# Fitting a helical minibinder to a CRM domain-containing protein

A polar, charged surface poses a chemical problem: a binder must displace water and compensate the groups that lose it. This site on a CRM domain-containing protein consists of helices rich in aspartate and glutamate, bordered by loops bearing serines, a tyrosine and charged side chains.

Target sequence: MSLSKKQVKFLKKKSHTVDPIFQIGKQGITDQILAELHDAIEKRELIKVSVLQNSAMTNKEIATFIEDNSDIKVIDSIGRVLVLYKSSSYENNRLISDKVRGVD

Starting binder sequence: DEERERLKREIKELLRELIDLFEEKGITSARDAARFILDKVENYDAPIKELKFYLKLLYNILKNHEEKLKDSPKYREFMERIKELM

In silico complex, binder last:
């Protein structure tokens, strides 16, 4: 499902109160990290990840990998932080995505 | 909910076989990803949408490691099995 410009703006604003919960380190994003990101985003829907300075991958490379290999959307990149969004497959976890649907 | 239980059963079987293949080929990141997913499928009541996403994730992992896996006849078999379940 693609996000409208208004929905992206809503998510960016919401993300200001979200602390990064994940660090992408020296090896960049790996198969296991992507699986773990997916698990976390299924619970929280909107998360931030920080890309450590020693990462072998740039923010852009990590964002491309995530979007090419998952249903996770990269909605913003601020410095070394990526803002990630996915509507949860678990109905009870859809707190943010329920609000996103209400954005015109 | 026959489709969800069948899909769950097929994904578990697939994951166990993939873990063995990734271990054999020394692809530890993929092995660990498959183990993580297997734990989630075994211990959580995943809806069909989540199960389909696990299949997509596994397909992409296999494709990203094609260089190390293409010499195994199991690689093509796994790719076909995943496509049928997706």
């Amino acid at each position: 499902m693609s996000l409208s410009k208004k929905q992206v703006k809503f998510l960016k604003k919401k993300s200001h109160t979200v602390d990064p919960i994940f660090q992408i380190g020296k090896q960049g994003i790996t198969d296991q990290i992507l699986a773990e990101l997916h698990d976390a985003i299924e619970k929280r829907e909107l998360i931030k990840v920080s890309v450590l300075q020693n990462s072998a991958m740039t923010n852009k490379e990590i964002a491309t990998f995530i979007e090419d290999n998952s249903d996770i959307k990269v909605i913003d990149s601020i410095g070394r932080v990526l803002v990630l969004y996915k509507s949860s497959s678990y109905e009870n976890n859809r707190l943010i995505s329920d609000k996103v649907r209400g954005v015109d | 909910d026959e489709e969800r239980e069948r899909l769950k059963r097929e994904i578990k079987e697939l994951l166990r076989e993939l873990i063995d293949l990734f271990e054999e080929k020394g692809i530890t990141s993929a092995r660990d990803a498959a183990r993580f997913i297997l734990d989630k499928v075994e211990n959580y009541d995943a809806p069909i949408k989540e199960l389909k996403f696990y299949l997509k994730l596994l397909y992409n992992i296999l494709k990203n490691h094609e260089e190390k896996l293409k010499d195994s006849p199991k690689y093509r078999e796994f790719m076909e099995r995943i496509k049928e379940l997706m």

The 86-residue binder faces the site mainly with helices 2 and 3. All structures and outcomes here are computed estimates of the interface, with no experiment behind them. Each variant is made from, and compared with, the best design so far, called the template. Headings and edits refer to the binder, and target residues are marked as such.

## 1. Positions 29 and 40

With arginine in place of both Ser29 and Lys40 in helix 2, predicted affinity is lower. Ser29 hydrogen-bonds to target Asp31; Arg29 loses that bond, and the bond from the Ala30 backbone goes too. Arg40 preserves the salt bridge to target Asp39. Position 29 seems the likelier cause, though neither edit is isolated.

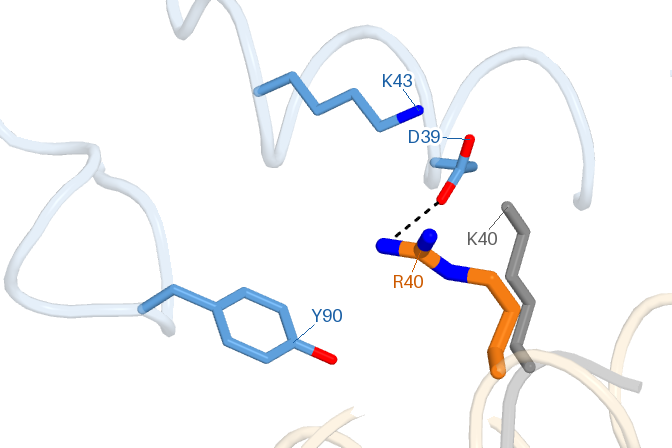
Arginine in place of Lys40 near target Asp39 and Lys43, with the old side chain gray, the new orange and target residues blue. These views use one predicted model apiece and draw its polar contacts as dashes; only those that persist from model to model count as bonds in the text.

## 2. Position 32

Serine in place of Asp32 in helix 2 leaves predicted affinity about the same. Both side chains rest against target Gln32, so removing the charge alone apparently offers little. The template keeps aspartate.

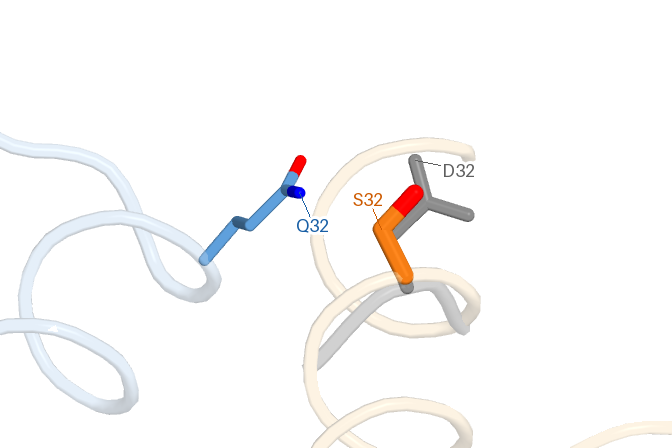
Serine in place of Asp32, beside target Gln32.

## 3. Positions 40 and 46

Arginine in place of Lys40, with leucine in place of the loop residue Ala46, is computed to be strongly unfavorable. Arg40 still pairs with target Asp39, and Leu46 only grazes target Tyr90. Nearby, Glu50 trades its hydrogen bond to target His38 for one to target Tyr90 and approaches target Asp39, where repulsion may contribute.

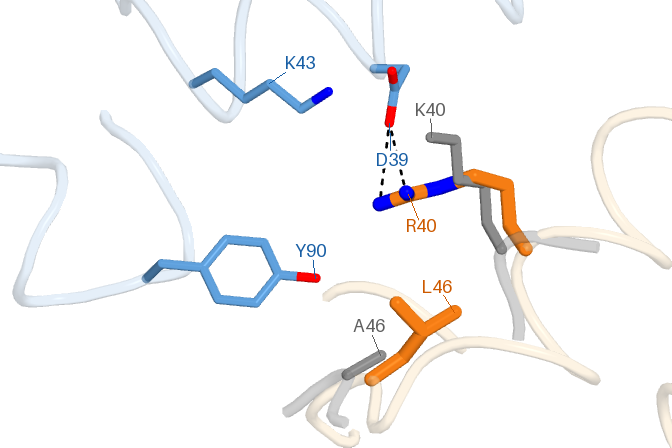
Arginine and leucine in place of Lys40 and Ala46, with target Asp39, Lys43 and Tyr90.

## 4. Positions 53 and 61

Isoleucine in place of Phe53 and lysine in place of Ile61, both in helix 3, have a large negative predicted effect. In the template, Phe53 lies against target His38, Ser70 and Asp71, and Ile61 against target Asp31. The variant cannot be placed reliably, so its contacts offer no explanation.

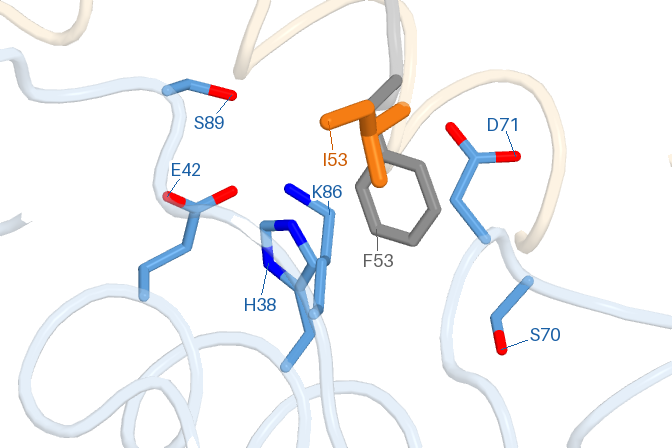
Isoleucine in place of Phe53, overlaid on the template's pose near target His38, Ser70 and Asp71.

## 5. Positions 46 and 54

Glycine in place of Ala46, with phenylalanine in place of Tyr54 in helix 3, is expected to hurt. Both positions remain marginal contacts, while target Tyr90 loses packing from binder Glu50 and gains it from binder Tyr44. Added loop flexibility or the missing hydroxyl could be responsible.

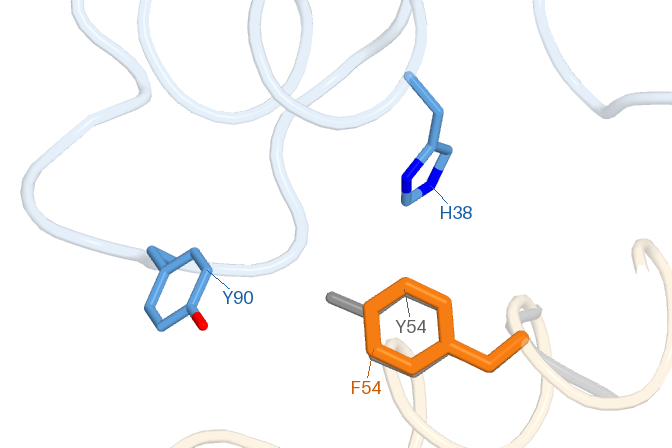
Phenylalanine in place of Tyr54, with target His38 and Tyr90.

## 6. Position 53

Serine in place of Phe53 is strongly favored by the calculation. The ring's contacts give way to a light touch on target His38, Asp71, Lys86 and Ser89, while binder Tyr54 and Leu57 now meet target His38. A small hydroxyl group plausibly suits this polar patch and lets its neighbors settle in. This variant becomes the template.

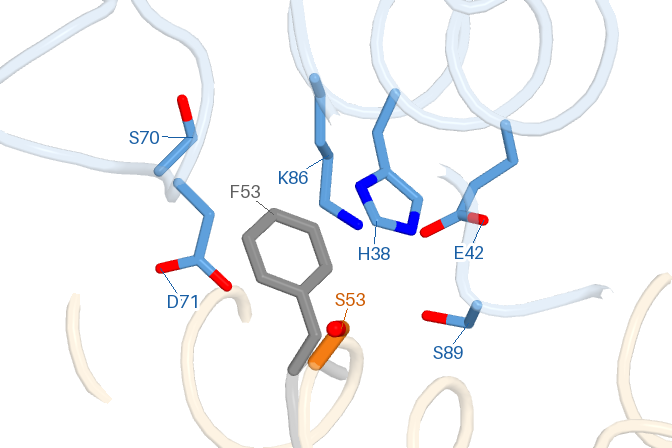
Serine in place of Phe53, among target His38, Asp71 and Lys86.

## 7. Position 60

With aspartate in place of Asn60 in helix 3, predicted affinity is much lower. The hydrogen bond to the backbone of target Asn69 disappears, as does the salt bridge from binder Lys56 to target Asp71. Aspartate lacks the amide's donor group and probably brings unwelcome charge to an acidic region.

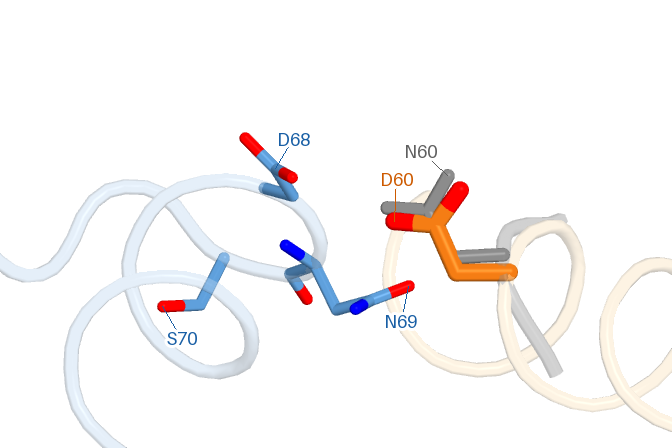
Aspartate in place of Asn60, near target Asp68, Asn69 and Ser70.

## 8. Position 57

Isoleucine in place of Leu57 in helix 3 is disfavored by the calculation. It keeps contact with target His38 but loses target Leu34. Despite gains elsewhere, binder Lys56 loses its salt bridge and Asn60 its hydrogen bond, suggesting that branching nearer the backbone shifts the helix's fit.

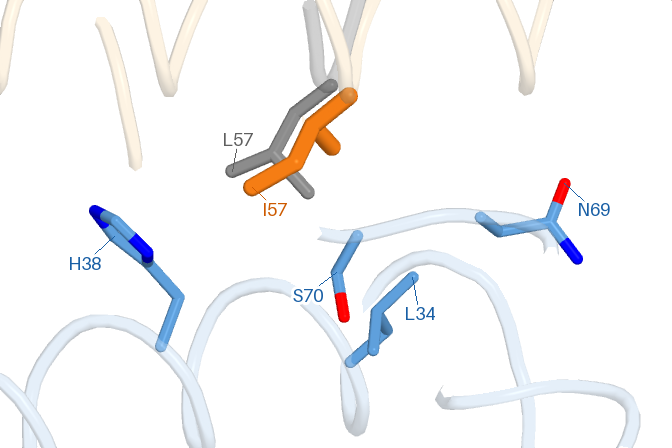
Isoleucine in place of Leu57, near target Leu34 and His38.

## 9. Positions 1 and 32

Serine in place of Asp1, with asparagine in place of Asp32, has a positive predicted effect. Position 1 makes no lasting target contact either way. Asn32 adds a hydrogen bond to target Gln32, and binder Leu57 reaches target Ser70. The new bond, which Ser32 lacks, is a plausible cause, though untested alone. Both edits enter the template.

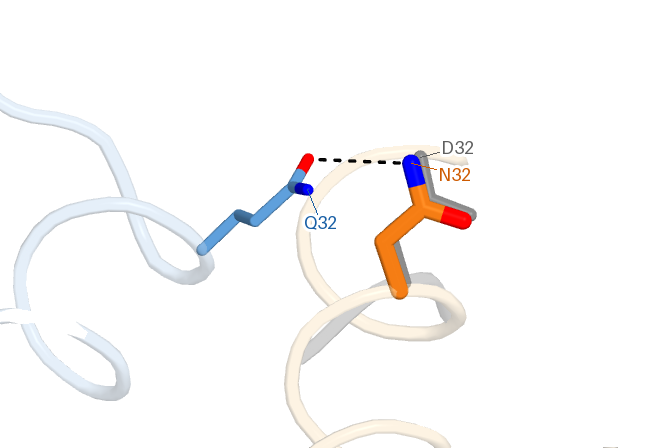
Asparagine in place of Asp32, beside target Gln32.

## 10. Positions 29 and 46

Arginine in place of Ser29 and tyrosine in place of Ala46 are expected to hurt greatly. They form hydrogen bonds to target Gln27 and Asp39, respectively. However, Ser29's bonds to the backbone of target Asp31 and Gln32 vanish, Ala30 releases target Asp31, and Glu50 leaves target His38. The new bonds apparently cannot repay those losses.

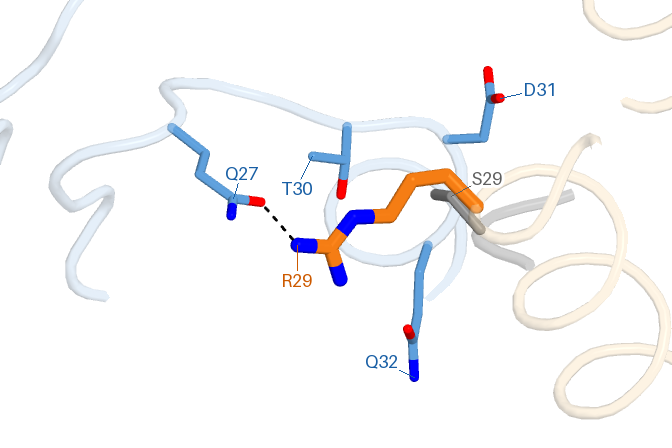
Arginine in place of Ser29, with target Gln27, Thr30, Asp31 and Gln32.

## 11. Position 49

Alanine in place of Lys49 in helix 3 is computed to be neutral. Packing against target Ser89 fades, but so does a close approach to the like-charged target Arg94, and the two may cancel. Lysine stays.

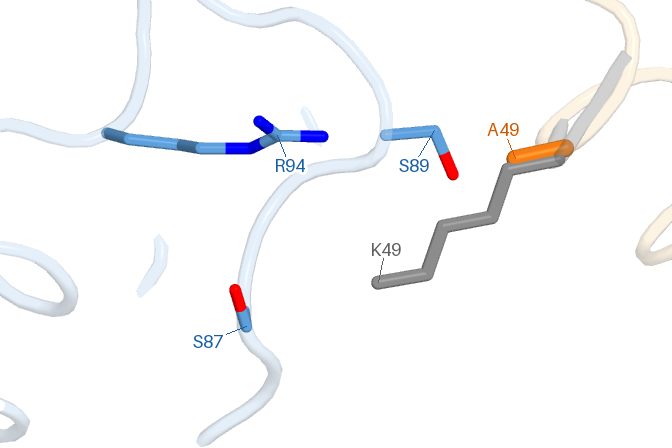
Alanine in place of Lys49, near target Ser89 and Arg94.

## 12. Positions 33 and 49

For tyrosine in place of Ala33 and histidine in place of Lys49, the predicted effect is strongly negative. No dependable binding arrangement emerges. Ala33 in helix 2 sits against target Asp31 in the template, so a large ring there may not fit.

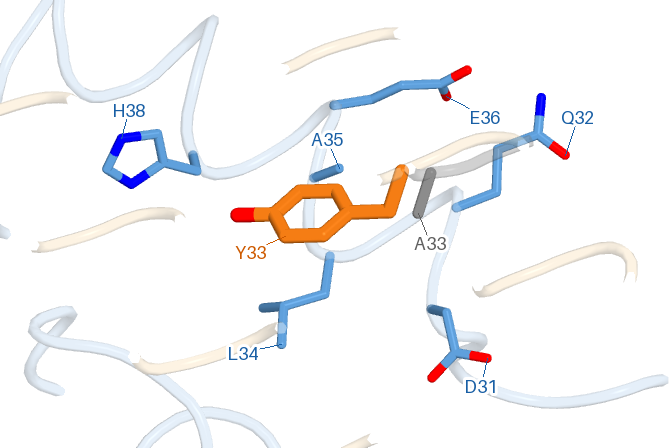
Tyrosine in place of Ala33, overlaid on the template's pose near target Asp31, Gln32 and Ala35.

## 13. Positions 57 and 60

Isoleucine in place of Leu57, with glycine in place of Asn60, gives higher predicted affinity. Ile57 touches target His38 and Ser70 but loses target Leu34; Gly60 gives up the bond to target Asn69, and Lys56 its salt bridge. Elsewhere, Ile37 meets target Ala35, Lys49 bonds to the backbone of target Ser87, and Glu50 bonds to target Tyr90.

Since Ile57 alone is disfavored on an earlier template, its value appears to depend on context, perhaps because glycine gives the helix room to reseat. Both edits are carried forward.

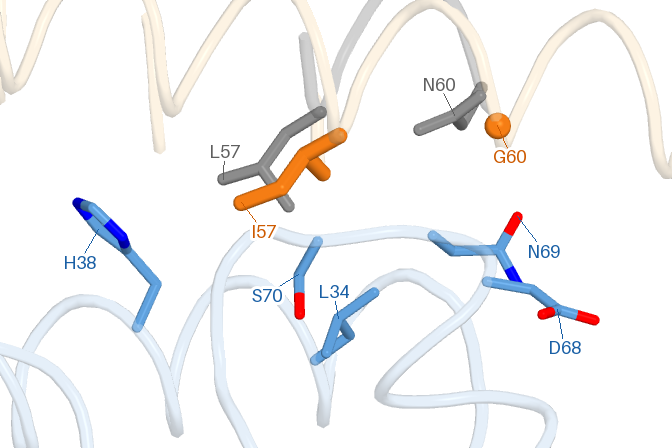
Isoleucine and glycine in place of Leu57 and Asn60, with target Leu34, His38, Asn69 and Ser70.

## 14. Positions 56 and 65

Glycine in place of Lys56 and tyrosine in place of His65, both in helix 3, are computed to be unfavorable. Tyr65 retains the hydrogen bond to target Asp31, but Gly56 forfeits packing along target Asn69, Ser70 and Asp71. Binder Glu50 also loses its bond to target His38. Lost contacts and a more flexible helix could both matter.

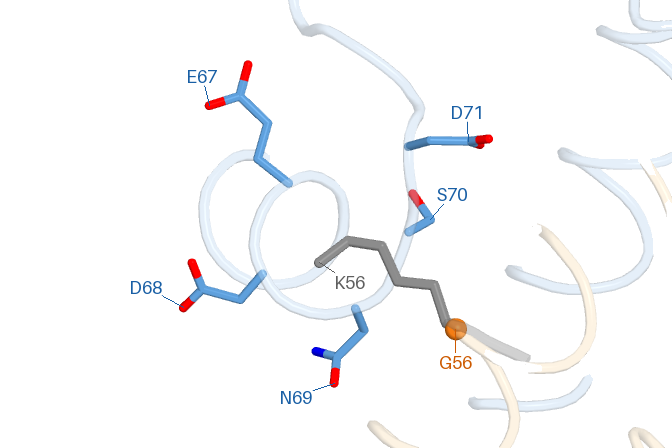
Glycine in place of Lys56, near target Asn69, Ser70 and Asp71.

## 15. Position 46

Isoleucine in place of Ala46 has essentially no predicted effect. Like alanine, it only brushes target Tyr90, and contacts lost elsewhere, including Ile37 against target Ala35, carry no evident cost. Alanine remains.

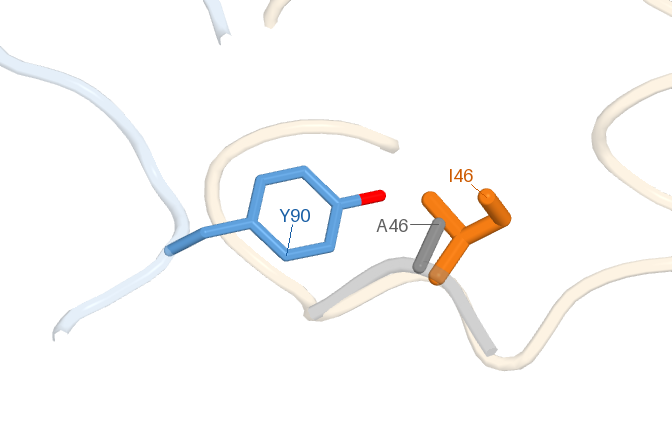
Isoleucine in place of Ala46, beside target Tyr90.

## 16. Position 70

Glutamate in place of Lys70 is expected neither to help nor to hurt. Neither residue engages the target steadily from this part of helix 3, which probably explains the tolerance of reversed charge. The template is unchanged.

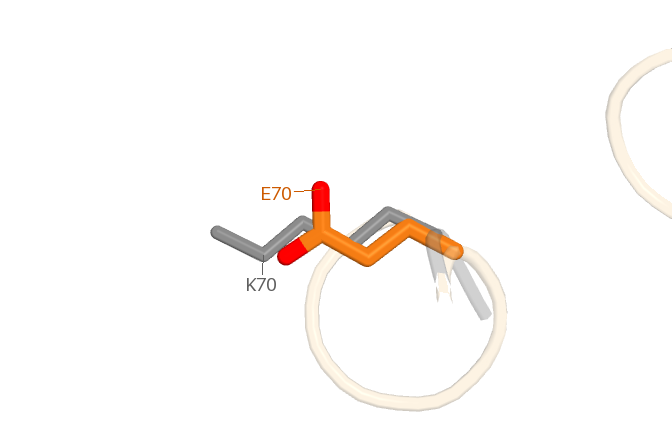
Glutamate in place of Lys70, with no target residue close enough to draw.

## 17. Positions 37 and 46

With valine in place of Ile37 in helix 2 and leucine in place of Ala46, predicted affinity is lower. The shorter valine scarcely reaches target Ala35, and Leu46 stays peripheral. As in the other Leu46 variant, Glu50 loses its bond to target His38 and nears target Asp39, so either edit could contribute.

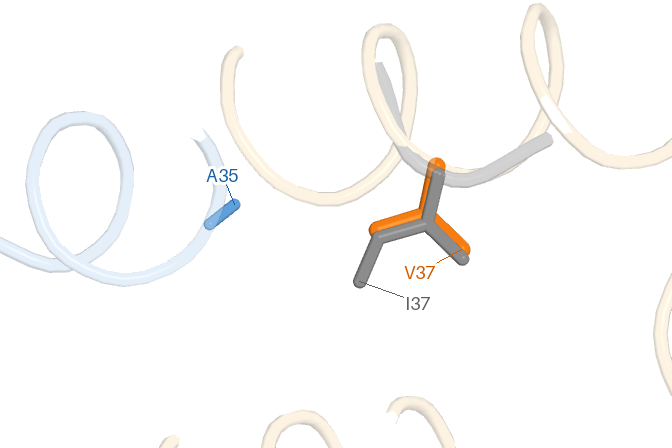
Valine in place of Ile37, beside target Ala35.

## 18. Position 49

Histidine in place of Lys49 is computed to make little difference and is not adopted. It exchanges a hydrogen bond to the backbone of target Ser87 for one to target Ser89. This tolerance points to Tyr33 as the likelier problem in variant 12.

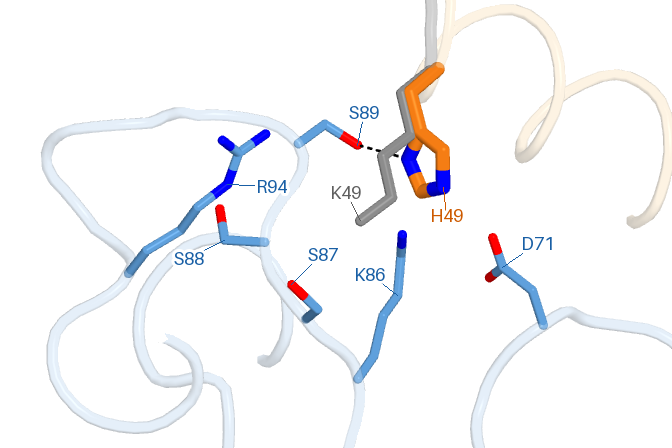
Histidine in place of Lys49, near target Ser87, Ser89 and Arg94.

## What the target wants

The best design is variant 13, with much higher predicted affinity than the starting binder. It carries Ser1, Asn32, Ser53, Ile57 and Gly60.

Final binder sequence: SEERERLKREIKELLRELIDLFEEKGITSARNAARFILDKVENYDAPIKELKSYLKILYGILKNHEEKLKDSPKYREFMERIKELM

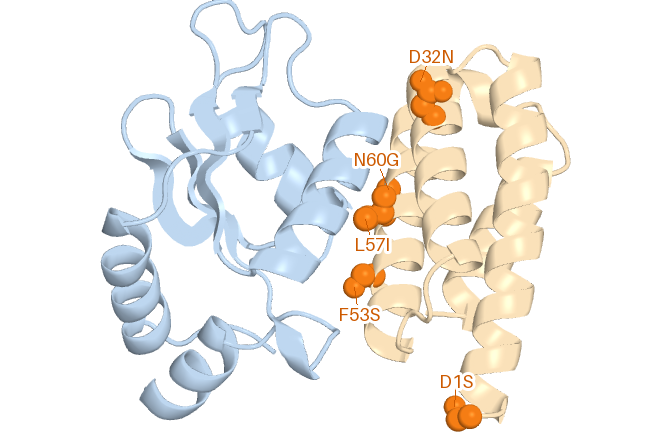
The final complex, with the target pale blue, the binder pale orange and side chains that differ from the start as orange spheres.

On helix 2, the predictions favor small residues around target Asp31: a hydrogen-bonding Ser29, with Ala30 and Ala33. An amide at 32 bonds to target Gln32, hydrophobic Phe36 and Ile37 cover target Ala35, and positive Lys40 pairs with target Asp39.

On helix 3, they favor a small polar residue at 53, the clearest gain from a single edit; in the final model this serine bonds to target Asp71 and Lys86. Binder Glu50, Tyr54 and Ile57 surround target His38, with isoleucine favored only alongside Gly60. The long Lys56 side chain supplies packing, Asn64 bonds to target Asn69, and Ile61 and His65 engage target Asp31. Binder positions 49 and 70 tolerate the single edits tried.

The calculations disfavor phenylalanine at 53 and aspartate at 60. Less certainly, because the edits come in pairs, they also disfavor bulk at 29 or 33, glycine at 56, and changes that break the bond from Glu50 to target His38.